# Nanobody variants against a DUF6292 domain-containing protein

Target, a DUF6292 domain-containing protein from Pseudonocardiaceae: MDDSALISLGLARYVQAVAEEVGVPPEGTEFEVSDTATAYLGLEGPGRDLMLLWNEQRGWWIAVETDPTEQPVVVAHLGLPLVPPPDEVARFVDEVLAGKRGGPEPEVGAQDRHRLAGRLSDYLR

Starting nanobody, numbered sequentially along the chain: QVQLQESGGGLVQAGGSLRLSCTTSGFTWYMYMISWFRQAPGEEREFVGEISRRGYVTRYADSVKGRFTISRDNAKNTFYLQMNSLKTEDTAVYYCARKLWRNDGGNMDGPFDPWGQGTQVTVSS

Predicted complex (target, then binder):
């Protein structure tokens, strides 16, 4: 199985595992693997929702969901590693809800698709 | 319908312990914290502490730090306030409330909705 196939299958499983820890139902999740691998989990609230976002360049971050004509308002970044355990992502969400803001945007490591495929393949077992 | 119900209040001697419960039902929101407050007669309602919905983050008022612990039962829709080394000054009606996430420019100080009905704690000397 090539790296793109491993990333697609592995990301689907990883996003599912993160959604379970964060408490987001499957219909609140999306992912896509194209030129960039990305994921989205909707975090519902009484006003505009928060978005829990991932891509292979930046790892996880949280932003305020905005109208399509607006730029998203970034709240915080988790930082490295790109594929942390799902319970670390859930902790990050809890910390942001409690008022924690990330420091400066981290420079997430190189886009090595082979390494990413390796990390995500752990979720295919 | 969203509901909170406190229980476990009662009469206890100074130095004793008591555990309050906050049972939640009807929560359709993914993003909230549970906060505990107390109010003695003739006083303003006072923050005691809070816990994130997944339980990763807690925070306490200085007046109760080291004596009170907030926790959650992962298998139940129930949050707890464990009160140790109780003092006569801890006598109050105790409330739990849902703290809502607000997305109005990143302010994490959400409104509280709903509130529980309260449970009386009386600490005798």

Nothing was measured in the lab; every structure and every outcome was a computed prediction.

Trial 1. According to the prediction, the W29S/N103D variant bound the target far better than the starting nanobody, which had no reliable placement. In CDR3, Asp103 formed a salt bridge with target Arg48 and lay against Val64, while Ser29 in CDR1 only grazed target Glu44. The charge pair and the removal of a bulky tryptophan may both have helped. This variant became the baseline.

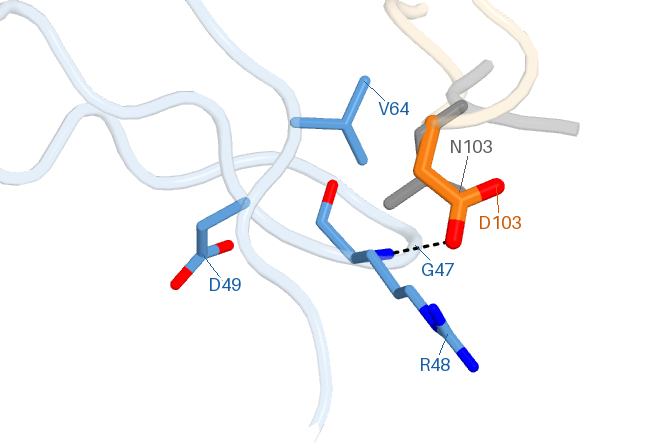
N103D beside target Arg48 and Val64, with the old side chain gray, the new one orange and target residues blue. The close-ups each come from a single predicted structure, whose polar contacts are dashed; a bond that most other predictions lack is treated as absent in the text.

Trial 2. Taken as a pair, R54I/D103T appeared to disfavor predicted binding, and the baseline stayed. Arg54 in CDR2 had formed a salt bridge with target Asp94 and a hydrogen bond to the Val22 backbone; isoleucine still touched both residues but could make neither interaction. Thr103 traded the salt bridge with target Arg48 for a hydrogen bond to its backbone. Losing the charge pairs probably outweighed the new contacts.

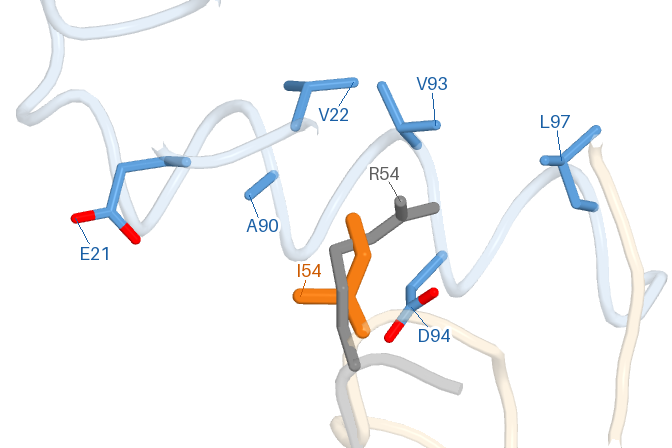
R54I near target Val22, Ala90 and Asp94.

Trial 3. Y56F/D103L in the binder was expected to lower affinity sharply and was dropped. No dependable complex emerged. In the baseline, Tyr56 in CDR2 hydrogen-bonded to target Glu21, and Asp103 paired with target Arg48. The swaps removed the hydroxyl and the charge, and either loss could have mattered.

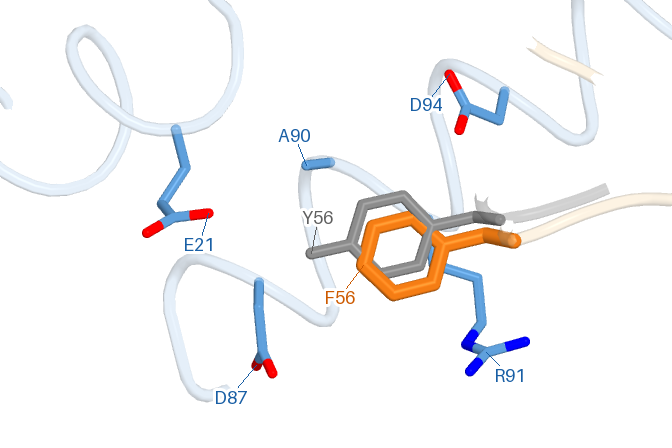
Y56F near target Glu21, Arg91 and Asp94.

Trial 4. Per the model, Y32R/K99W probably lowered affinity a great deal, leaving the baseline in place. Binder Tyr32 and Lys99 had only brushed target Leu97, and the variant could not be placed with confidence. Such light contacts did not explain so large a loss.

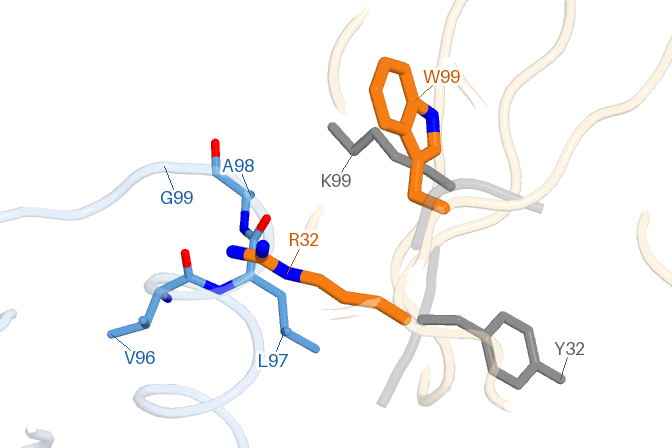
Y32R/K99W overlaid near target Leu97 and Ala98.

Trial 5. The modeled change was V57L/W101Y, and it appeared to impair binding severely, so it was set aside. The binder's position became uncertain. Its Val57 had rested against Asp94 and Glu95 on a target helix, and its Trp101 against target Leu50 and Leu97. Leucine may have crowded the helix, or tyrosine may have covered too little of the hydrophobic patch.

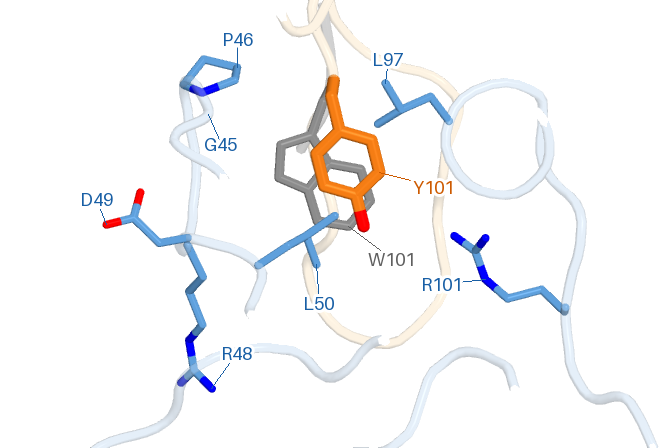
W101Y near target Leu50 and Leu97.

Trial 6. The Y32I/G105W variant was predicted to bind far worse than the baseline and was not kept. It had no convincing placement. Binder Tyr32 had made only marginal contact and Gly105 no steady contact, so the interface offered no clear cause. CDR3 may have needed the flexibility or small size of glycine.

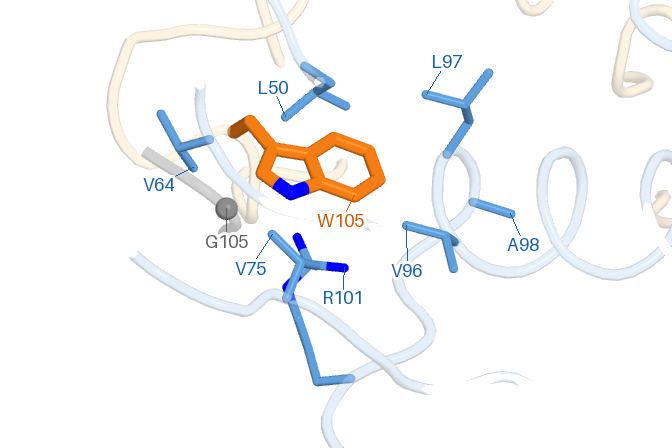
G105W with target Leu50, Val96 and Arg101.

Trial 7. Taken together, the CDR1 swaps M31I/Y32M appeared to disfavor binding in the model, and the baseline held. Met31 had lain against target Leu43, Val93 and Leu97, whereas the shorter, branched Ile31 made no lasting contact. Met32 reached Leu97, but the binder shifted, losing the salt bridge from Arg54 to target Asp94 and the hydrogen bond from Tyr56 to target Glu21.

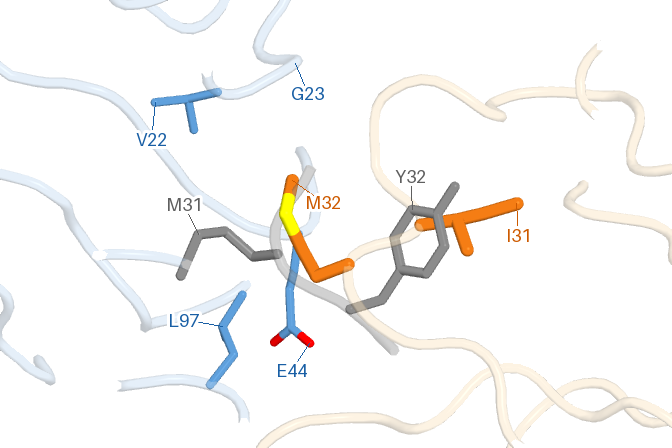
M31I/Y32M overlaid near target Val22, Glu44 and Leu97.

Trial 8. M33L/M108L in the binder was expected to raise affinity, and it became the baseline. Leu33 in CDR1 kept methionine's contacts with target Leu97 and Ala98, while Leu108 in CDR3 gave up steady contact with target Gly99. Binder Met31 lost target Val93, but Trp101 gained contact with target Val75 and a hydrogen bond to the Val96 backbone. The benefit may have been indirect, through a better-seated tryptophan.

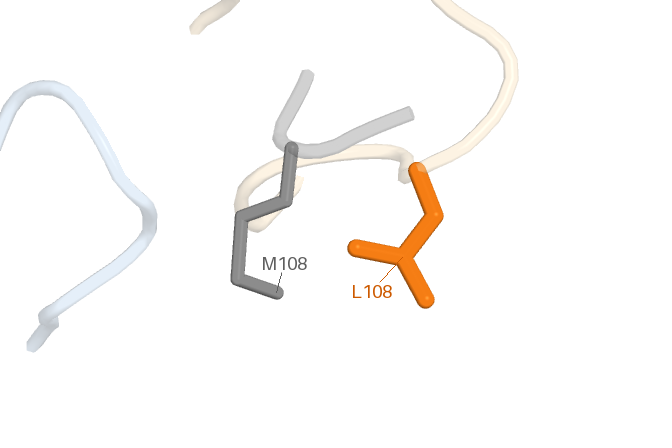
M108L in an overlay of the two binders, with no target residue close enough to draw.

Trial 9. Per the model, Y56N/R98P probably cut affinity steeply, and neither swap was kept. No reliable arrangement was found. Binder Tyr56 had stretched across target Asp87, Ala90, Arg91 and Asp94, a surface likely too broad for asparagine. Binder Arg98 had touched target Pro46, and a proline in its place could also have distorted the base of CDR3.

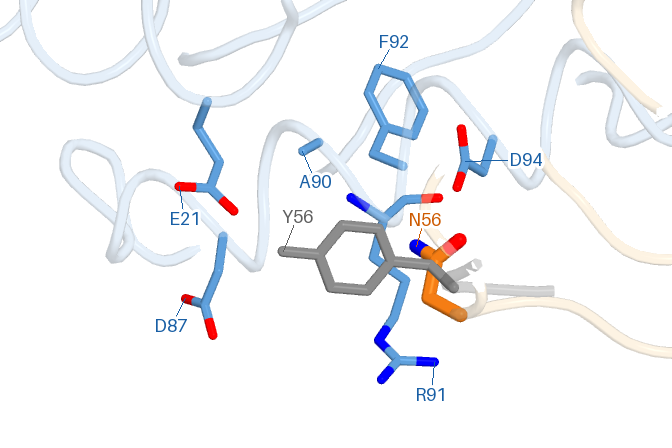
Y56N overlaid near target Glu21, Ala90 and Arg91.

Trial 10. Modeling Y30N/R102M suggested enhanced binding, and both swaps entered the baseline. Tyr30 had leaned on target Gly23, whereas the smaller Asn30 hydrogen-bonded to the target's Val22 backbone. Met102 only skimmed target Gly47, Arg48 and Arg101, but removing a positive charge near those arginines may have eased repulsion. Binder Ser29 also gained contact with target Gly45, and Trp101 formed a backbone-to-backbone hydrogen bond with target Arg48.

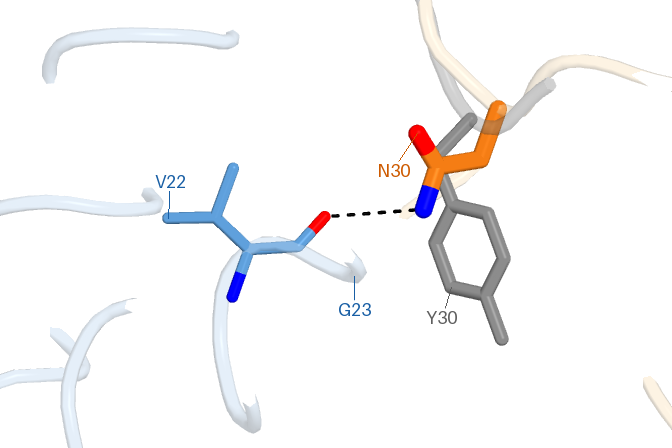
Y30N beside target Val22 and Gly23.

Trial 11. According to the prediction, the S29L/V57E variant bound far worse than the baseline, so it was dropped. Its placement was unresolved. Leucine could not reproduce the hydrogen bond from Ser29 to the backbone of target Glu44. Glu57 would have put a negative charge beside target Asp94 and Glu95, a likely source of repulsion.

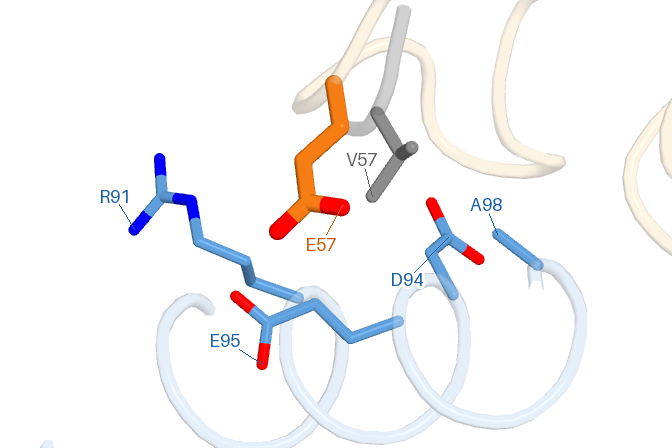
V57E overlaid near target Asp94 and Glu95.

Trial 12. In combination, M31I/W101Y appeared to disfavor predicted binding strongly, and the baseline stood. Ile31 retained target Leu43 and Leu97 but lost Glu44 and Gly45. Tyr101 still paired with the target backbone and touched Leu50 and Val64, yet lost Val75, Leu97, Arg101 and the hydrogen bond to Val96. The binder's Asp103 salt bridge also disappeared. As in trial 5, tyrosine seemed a poor substitute for the larger indole ring, though it was never tested alone.

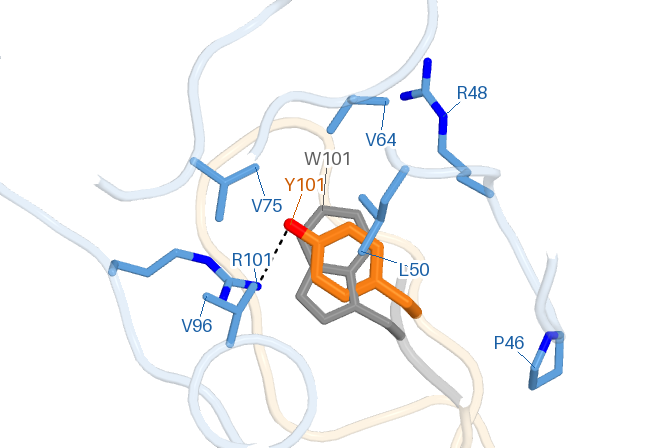
W101Y among target Leu50, Val64, Val75 and Val96.

Trial 13. Y56N/M102V in the binder was expected to weaken affinity greatly and was not adopted. The model gave no trustworthy complex. Binder Met102 had been peripheral, while Tyr56 had covered the target helix and bonded to Glu21. Losing the tyrosine was the likelier cause, consistent with trial 9.

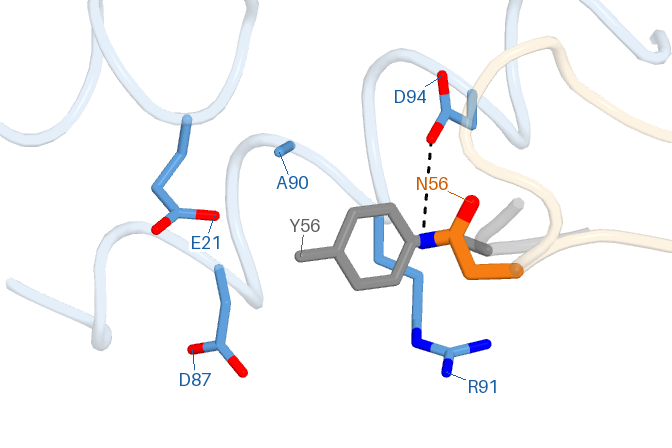
Y56N near target Glu21, Asp87 and Asp94.

Trial 14. Per the model, S52K/W101M probably lowered affinity by a wide margin, and the baseline remained. Ser52 in CDR2 had hydrogen-bonded to target Asp94. The variant docked differently, with Lys52 forming a salt bridge to target Glu65 and both new side chains touching target Tyr40. Lysine may have been too long for the original site, and methionine too slim to replace tryptophan.

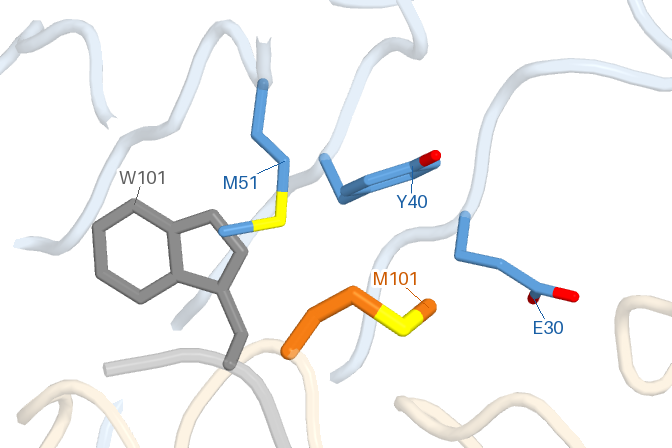
W101M overlaid near target Glu30, Tyr40 and Met51.

Trial 15. The swaps modeled here were Y56W/V57T, which appeared to impair binding badly and were discarded. The binder had no well-defined position. Tryptophan was bulkier than Tyr56 and lacked the hydroxyl that had reached target Glu21, while threonine made position 57 more polar at a similar size. Either could have unsettled CDR2 on the target helix.

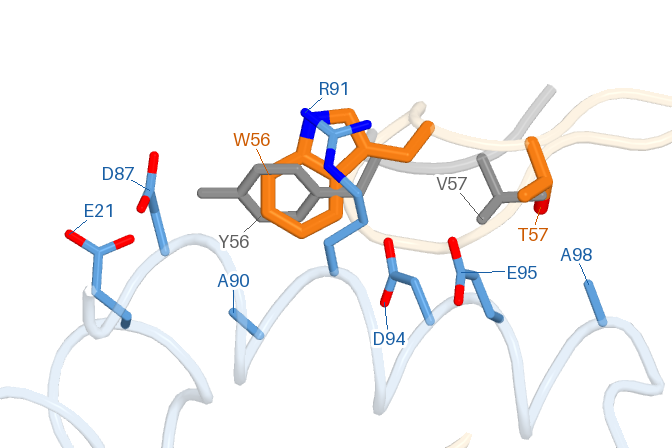
Y56W/V57T near target Glu21, Asp94 and Glu95.

Trial 16. The R54G/Y56Q variant was predicted to bind far worse than the baseline and was not carried forward. Both positions hydrogen-bonded to target Asp94 through their backbones. However, Gly54 lost the salt bridge and the bond to target Val22, and Gln56 lost target Glu21, Asp87 and Ala90. CDR3 contacts loosened too, suggesting that these CDR2 side chains helped steady the wider interface.

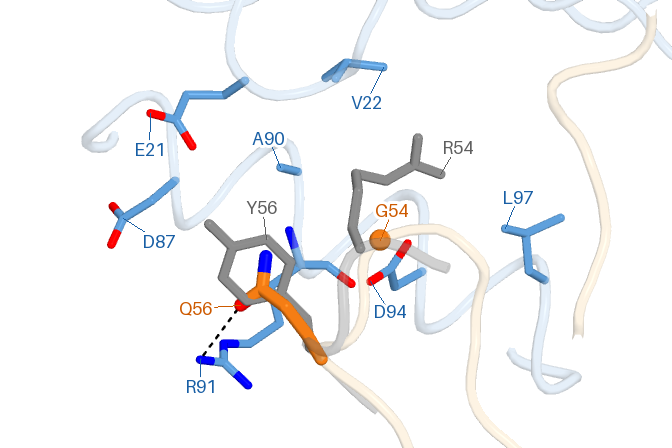
R54G/Y56Q near target Glu21, Val22 and Asp94.

The best design was the trial 10 variant, carrying W29S/Y30N/M33L/R102M/N103D/M108L. It had a confidently modeled interface and was predicted to bind far better than the start.

Final sequence: QVQLQESGGGLVQAGGSLRLSCTTSGFTSNMYLISWFRQAPGEEREFVGEISRRGYVTRYADSVKGRFTISRDNAKNTFYLQMNSLKTEDTAVYYCARKLWMDDGGNLDGPFDPWGQGTQVTVSS

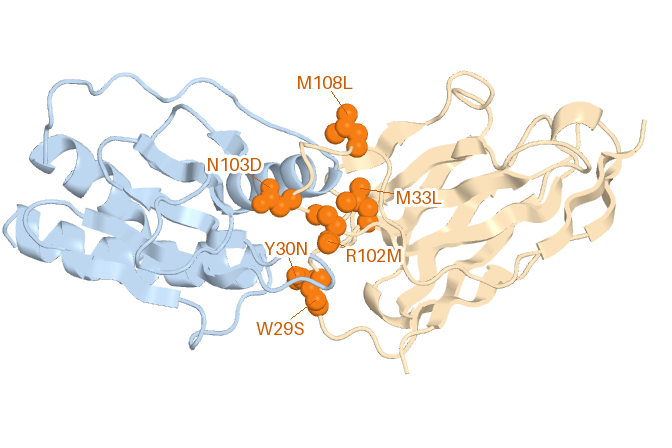
The whole final complex, with the target pale blue, the binder pale orange and side chains that differ from the start as orange spheres.

Because swaps came in pairs, the preference at each position remained an inference. Against the target helix around Asp94, the predictions favored a CDR2 with a small hydrogen-bonding Ser52, a positive Arg54, a compact nonpolar Val57, and Tyr56 supplying both a ring and a hydroxyl. In CDR3, they favored the large Trp101 on the target's hydrophobic patch of Leu50, Val64, Val75 and Leu97, followed by a neutral Met102 and an acidic Asp103 facing target Arg48. In CDR1, they favored small polar side chains at 29 and 30 to bond with the target backbone, and hydrophobic Met31 and Leu33 against target Leu97.

The predictions went against variants that replaced binder Tyr56 or Trp101, removed either salt bridge, put an acid at 57, or added bulk at 29, 52 or 105.